# Mutating a minibinder against CD209 antigen-like protein D

The target is CD209 antigen-like protein D from Haliotis rubra, possibly a single domain of it.

Target sequence: MLPVFTVKNLTWHDASDACQKMSADLVSFNTPEEYQFLQKHAPADTISWFWAGGYYHNTWQWVDGTTATNIQWYTGFPKHAPNDTDYRLAINNKTPERFTLYEALRTSEKPFICERPHLSA

Starting minibinder: MKTYRKTLKSPDGKKATIVVFTDDEGKVFQAELHYRDGKEQSIFRIDVDPDDPEQAIKALNMLMKEALRLLGLQ

Predicted complex (target, then binder):
């Protein structure tokens, strides 16, 4: 897996489109190893948050087609009713609670993380 | 479009390459940090307004700071 941390403020949908144009998707958190890897490599001092590929349809889902079952929520989240489709998952990149998830309006413009398939040498 | 590259290496074999992208007029519109430590790779990309050269300077400073952090040189 190859993460691309992009400093460009886009809506969730436009960020998703930007990732797809580079043959990637907004990031999905499938394993603890992936979570730890992304947290280690995320720019620590300059970017406060990122869009992730999470949306709500019956449950929280990732754009890679998997269910988001192990969400590490930022304190106080989730805040919104599950039937409110205006929210998407974003990543807090500030301490304390760095790299926990929260709900943000899909129209908010944020930096974002794309994940590309790992390239074999 | 033109690209300019500079690679930093750590003694333990980690690599960080800063790539600057310019239009045909030489205005920077994007900069990237490509990090590699064996099989671990990441990209840190910053889009900048080509009509605001101070954004390019700030982007390069951010990428250099992150390169040194990832290389363990800071």
């Amino acid at each position: 897996m190859l993460p691309v941390f992009t400093v460009k403020n886009l809506t969730w949908h436009d960020a998703s489109d930007a990732c797809q144009k580079m043959s990637a998707d907004l990031v999905s958190f499938n394993t603890p190893e992936e979570y730890q890897f992304l947290q280690k490599h995320a720019p620590a001092d300059t970017i406060s948050w990122f869009w992730a590929g999470g949306y709500y349809h019956n449950t929280w889902q990732w754009v890679d087609g998997t269910t988001a079952t192990n969400i590490q929520w930022y304190t106080g989240f989730p805040k919104h009713a599950p039937n409110d489709t205006d929210y998407r998952l974003a990543i807090n990149n500030k301490t304390p609670e760095r790299f926990t998830l929260y709900e943000a309006l899909r129209t908010s413009e944020k930096p974002f993380i794309c994940e590309r398939p790992h390239l074999s040498a | 479009m033109k690209t300019y590259r500079k690679t930093l290496k750590s003694p333990d074999g980690k690599k960080a390459t800063i790539v600057v992208f310019t239009d045909d007029e030489g205005k920077v519109f994007q900069a990237e940090l490509h990090y590699r430590d064996g099989k671990e790779q990441s990209i840190f990309r910053i889009d900048v307004d080509p009509d605001d050269p101070e954004q390019a300077i700030k982007a390069l400073n951010m990428l250099m700071k992150e390169a040194l952090r990832l290389l363990g040189l800071q």

All structures and effects on binding described here are computed predictions, not measurements.

## R45Y

In the R45Y mutant, predicted recognition of the target is far poorer. The binder's Arg45, on strand 4, pairs its backbone with target Phe5 and Val7 and lays its side chain against Val4, Thr6 and Met22. With tyrosine no reliable complex emerges, perhaps because a rigid ring fits this surface badly.

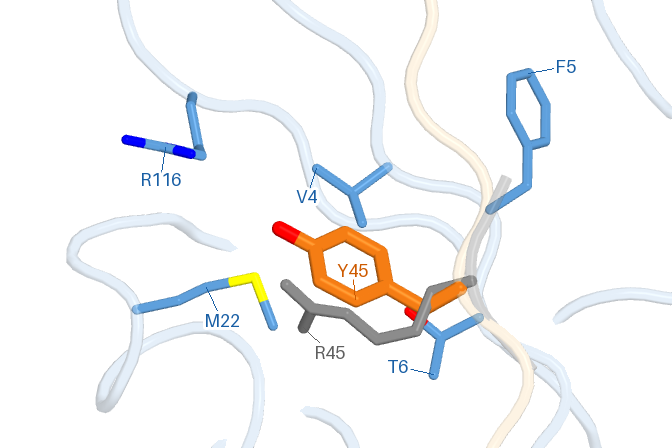
R45Y laid onto the earlier pose near target Val4, Thr6 and Met22, with the old side chain gray, the new one orange and target residues blue. Each close-up shows one of several predicted models, with close polar atoms joined by dashes; a bond that most other predictions lack is treated as absent in the text.

## E66H

The E66H mutant's affinity is estimated to be higher than the starting design's. Glu66, on binder helix 1, touches target Pro43 and hydrogen-bonds to the Ala44 backbone. Histidine keeps the proline contact and bonds to the His41 backbone instead, while binder Arg69 loses its bond to the target's Lys40 backbone. Removing a negative charge near target Asp45 may help. E66H is carried forward, making this mutant the incumbent.

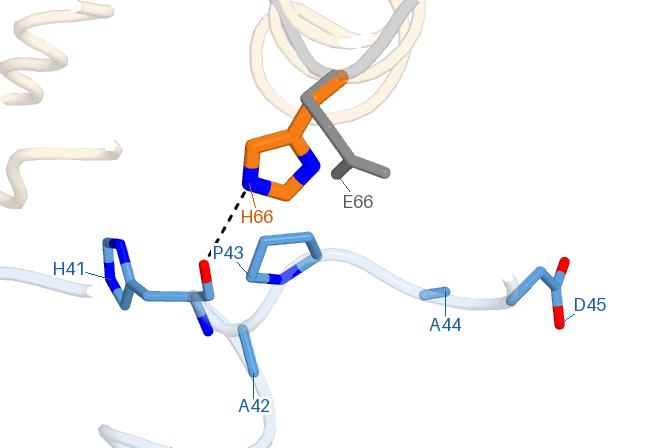
E66H beside target His41, Pro43, Ala44 and Asp45.

## Y35S + F44W

The predicted change for Y35S + F44W is a large decrease in binding. Tyr35, on binder strand 3, rests against target His41, which serine scarcely reaches. On strand 4, tryptophan keeps Phe44's contact with target Pro43 but trades Val7 for Phe5. Either the lost ring or the added bulk could be responsible.

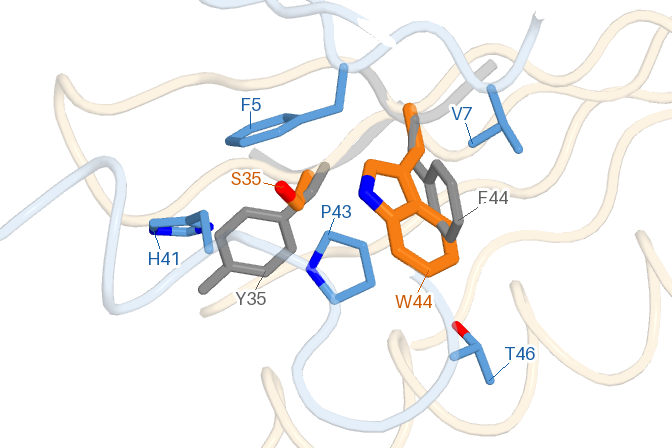
Y35S + F44W with target Phe5, Val7, His41 and Pro43.

## S42N + F44L

Were the binder to take on S42N + F44L, the expected result would be a severe loss of binding. Ser42, on binder strand 4, sits against target Pro3 and hydrogen-bonds to His41, while Phe44 covers target Val7 and Pro43. The mutant has no dependable docked structure, and this pair alone cannot tell us which mutation matters.

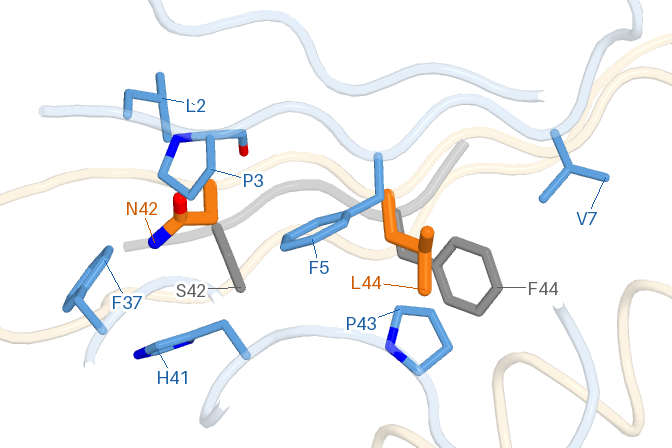
S42N + F44L laid onto the earlier pose near target Pro3, Val7, His41 and Pro43.

## F44P

Next to the incumbent, the F44P mutant is predicted to bind far worse, and its placement is uncertain. Proline removes the ring that meets target Val7 and Pro43. It also lacks an amide hydrogen and restricts the backbone, so it probably distorts the very strand that pairs with the target.

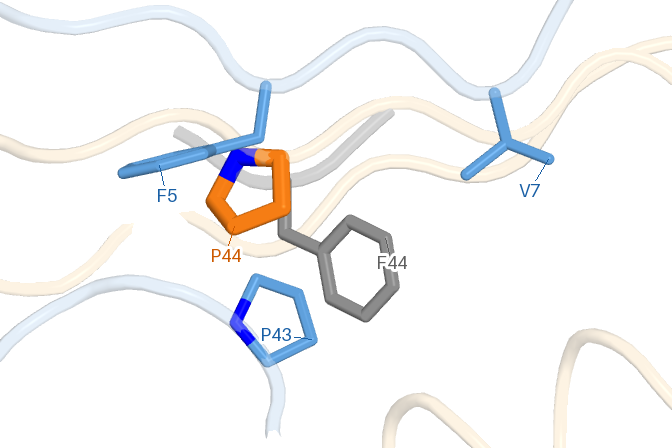
F44P laid onto the earlier pose beside target Phe5, Val7 and Pro43.

## F44N + R69K

With F44N + R69K, modelled recognition is much poorer, with no trustworthy binding mode. Asparagine puts a polar amide where Phe44 meets the target's nonpolar Val7 and Pro43, which is plausibly costly. Lysine keeps the charge of Arg69, a helix 1 residue now salt-bridged to target Asp45, but changes its reach. The effects cannot be separated.

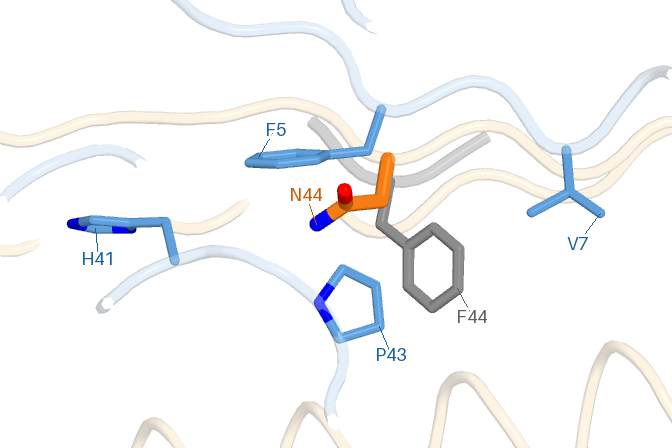
F44N laid onto the earlier pose near target Phe5, Val7 and Pro43.

## Y35Q

The Y35Q mutant's estimated affinity is far below the incumbent's. Glutamine only grazes target His41, and binder Ser42 loses its hydrogen bond to that histidine; a contact gained between binder Met62 and target Thr46 does not compensate. The Tyr35 ring seems to support this end of the interface, so its removal could also account for the Y35S + F44W result.

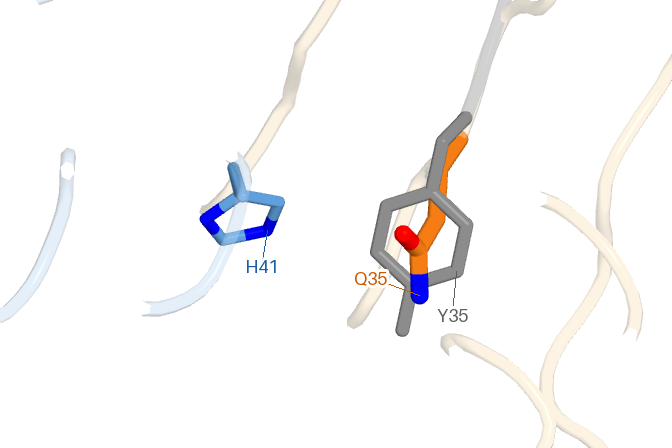
Y35Q beside target His41.

## D47K + H66E

For D47K + H66E, the computed change is a steep fall in binding, leaving no credible complex. Asp47, on binder strand 4, makes a backbone hydrogen bond to target Val7 and a salt bridge to Lys8. H66E gives up the histidine's bond to the target His41 backbone, but merely restores the starting residue, with which the binder did dock. Suspicion therefore falls on Lys47, which would face a like charge.

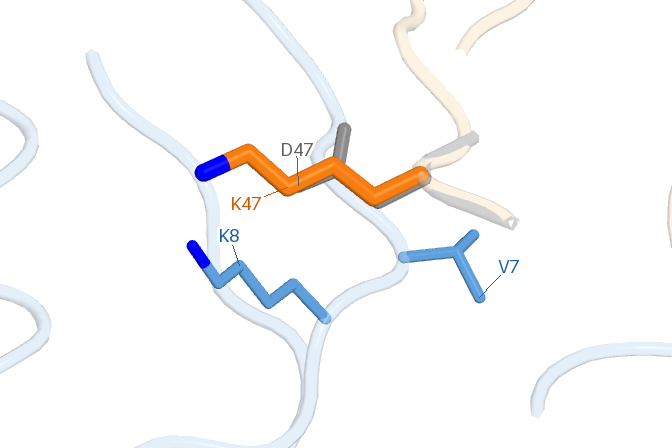
D47K laid onto the earlier pose next to target Val7 and Lys8.

## F44L

Giving the binder F44L alone is expected to improve binding. Leucine keeps the contact with target Pro43 and meets Phe5 in place of Val7. A smaller, still hydrophobic side chain may settle more easily between the strands and the proline. This also implicates Asn42, alone or in combination, in the S42N + F44L result. F44L joins E66H in the incumbent.

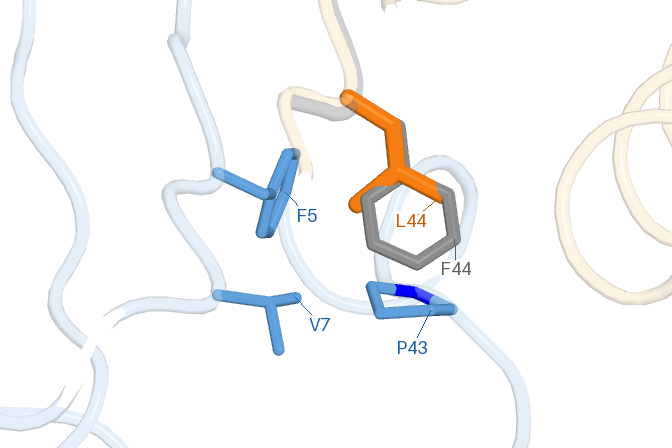
F44L among target Phe5, Val7 and Pro43.

## D23N

The D23N mutant is predicted to bind about as well as the incumbent. Neither side chain in this binder loop makes lasting contact with the target. Elsewhere, binder Glu40 loses a hydrogen bond to target His41 at no evident cost. The mutation is not kept.

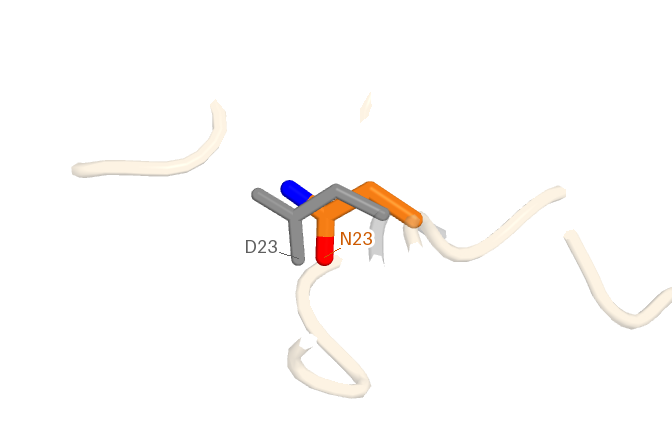
D23N, with no target residue close enough to draw.

## I43L

In the I43L mutant, predicted recognition is intact. Like isoleucine, leucine at this strand 4 position pairs its backbone with target Pro3 and Phe5 and touches Val4, although the Leu2 contact goes. Backbone pairing and an aliphatic side chain appear to suffice. The incumbent retains Ile43.

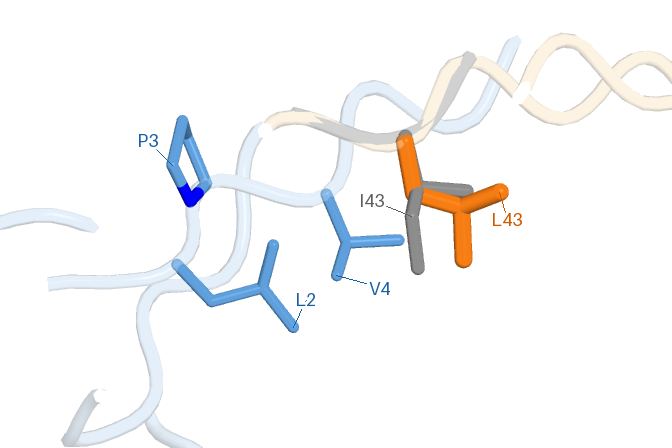
I43L against target Leu2, Pro3 and Val4.

## K39R + R45I

The affinity of K39R + R45I is estimated to be close to the incumbent's, and neither mutation is adopted. Binder position 39 lies in a loop and does not steadily engage the target. Ile45 preserves arginine's backbone bonds to target Phe5 and Val7 and its contacts with Val4 and Thr6, so a positive charge seems unnecessary here. Binder Asp47 loses its salt bridge to target Lys8, suggesting that losing this attraction matters less than introducing repulsion.

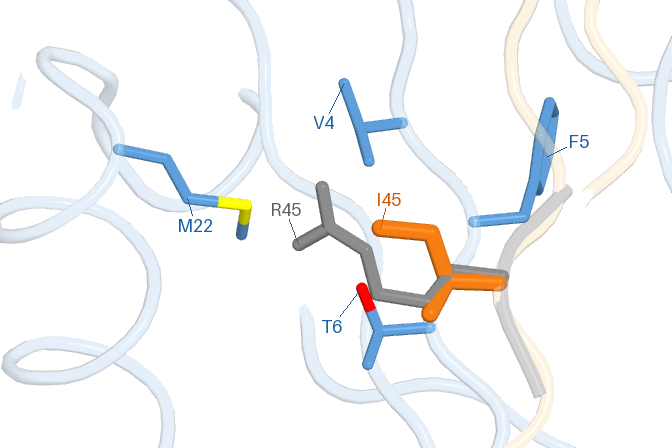
R45I beside target Val4, Phe5, Thr6 and Met22.

## L33V + N61D

The modelled change for L33V + N61D is an increase in binding. Neither position 33, on binder strand 3, nor position 61, on helix 1, holds a contact with the target before or after, and binder His66 actually loses its bond to the target His41 backbone. The contacts do not explain the gain, and neither mutation can be credited alone. Both enter the incumbent.

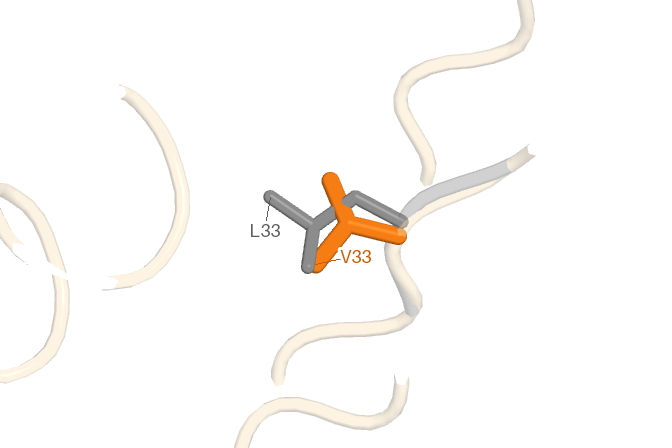
L33V, with no target residue near enough to show.

## R5T

Were the binder to acquire R5T, binding would be expected to stay about the same. Neither arginine nor threonine at this strand 1 position engages the target persistently, which fits the neutral result. Arg5 stays.

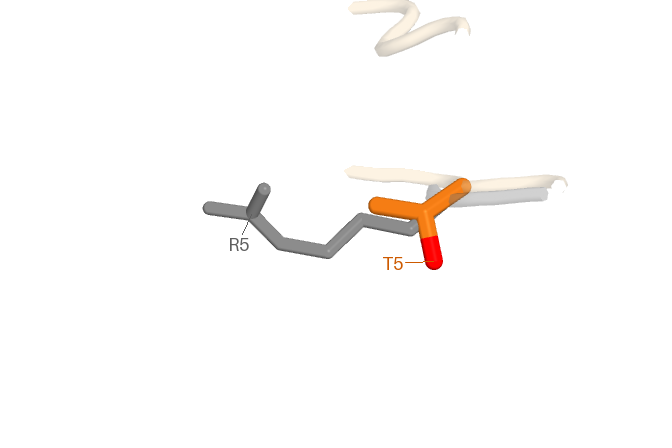
R5T, with no target residue in drawing range.

## S42E + L44N

Compared with the incumbent, S42E + L44N is predicted to bind much worse. The binder shifts on the target. Glu42 abandons serine's partners, target Pro3 and His41, for Thr6 and a salt bridge with Lys8, while Asn44 leaves target Phe5 and Pro43 to hydrogen-bond with Thr6. Binder Tyr35 comes off target His41, and binder Glu40 loses target Phe37 and Lys40. The new polar contacts apparently cannot replace the original fit, whichever mutation drives the move.

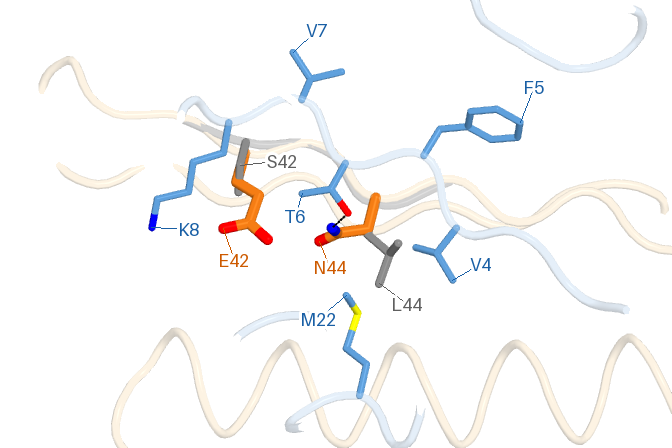
S42E + L44N near target Thr6 and Lys8, with the old binder laid onto the new pose.

## Y35F

With Y35F, computed recognition is essentially unchanged. Phenylalanine lies against target His41 just as tyrosine does. Taken with the glutamine result, this suggests that the ring matters and the hydroxyl is dispensable. The incumbent keeps Tyr35.

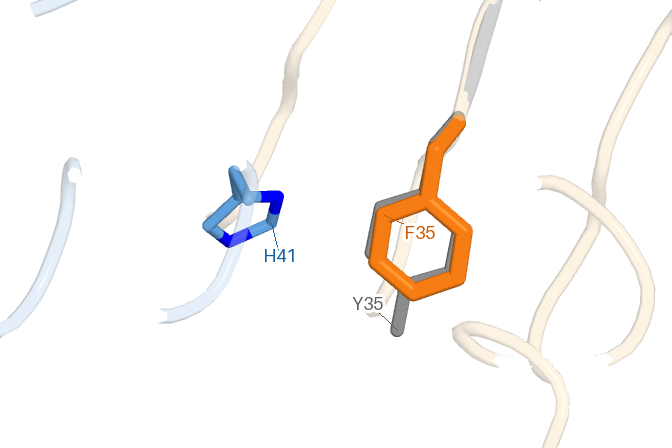
Y35F against target His41.

## R45Y

On this background, R45Y gives an estimated affinity far lower than the incumbent's. This time the mutant docks, and Tyr45 retains arginine's backbone bonds to target Phe5 and Val7 and its contact with Thr6. Those contacts do not explain the drop. Since isoleucine is tolerated, the ring's shape remains a plausible cause.

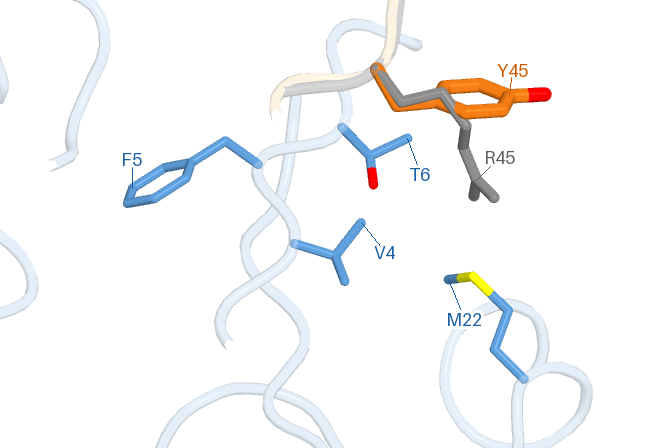
R45Y beside target Val4, Phe5, Thr6 and Met22.

## V28I

V28I brings no appreciable change in predicted binding. It adds a methylene group to a binder loop residue that has no consistent contact with the target in either form. It is not carried forward.

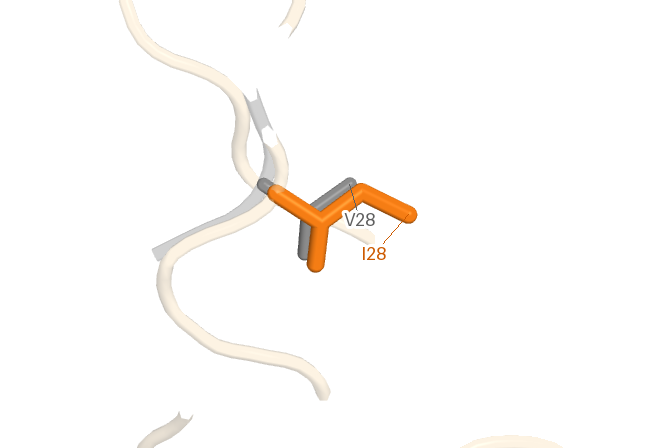
V28I, with no target residue close enough to appear.

## K39R

Introducing K39R by itself is expected to leave binding much as it is. The binder loop keeps its positive charge and still forms no stable contact with the target, consistent with the neutral K39R + R45I pair. Lys39 remains.

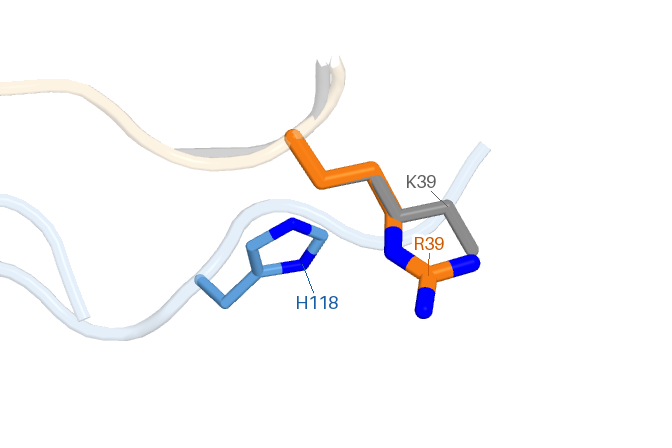
K39R with target His118.

## What this target wants from a binder

The best design carries L33V + F44L + N61D + E66H. It is predicted to bind far better than the starting design, with a confidently modelled interface.

Final sequence: MKTYRKTLKSPDGKKATIVVFTDDEGKVFQAEVHYRDGKEQSILRIDVDPDDPEQAIKALDMLMKHALRLLGLQ

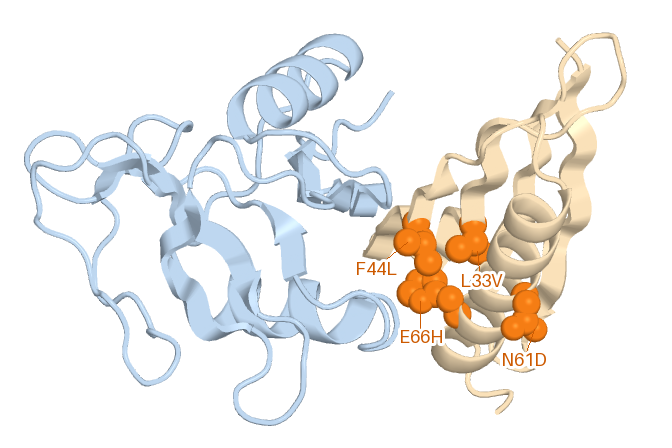
The final complex, with the target pale blue, the binder pale orange and the mutated side chains as orange spheres.

The predictions favor a binder that pairs a strand with the target's own, with the backbone of binder residues 43, 45 and 47 bonding to target Pro3, Phe5 and Val7. Along that strand they favor isoleucine or leucine at 43, a hydrophobic residue at 44 facing target Phe5 and Pro43, with leucine the best tried, and arginine or isoleucine at 45. Binder Ile46 touches target Val7, and Asp47 complements target Lys8.

Around target His41, they favor an aromatic ring at binder position 35 and the small, hydrogen-bonding Ser42, although serine was only ever replaced in double mutants. Binder Glu40 reaches target Phe37, Lys40 and His41, while on the binder's helix Met62 meets target Ile47 and Arg69 bonds to the backbone of target Lys40 and Ala42. Histidine is preferred to glutamate at binder position 66, though its hydrogen bond does not persist, and Val33 with Asp61 helps for reasons the contacts do not reveal.

The predictions argue against proline at binder position 44, tyrosine at 45 and loss of the ring at 35. On the less direct evidence of double mutants, they also disfavor lysine at 47, asparagine at 44 and larger polar side chains at 42.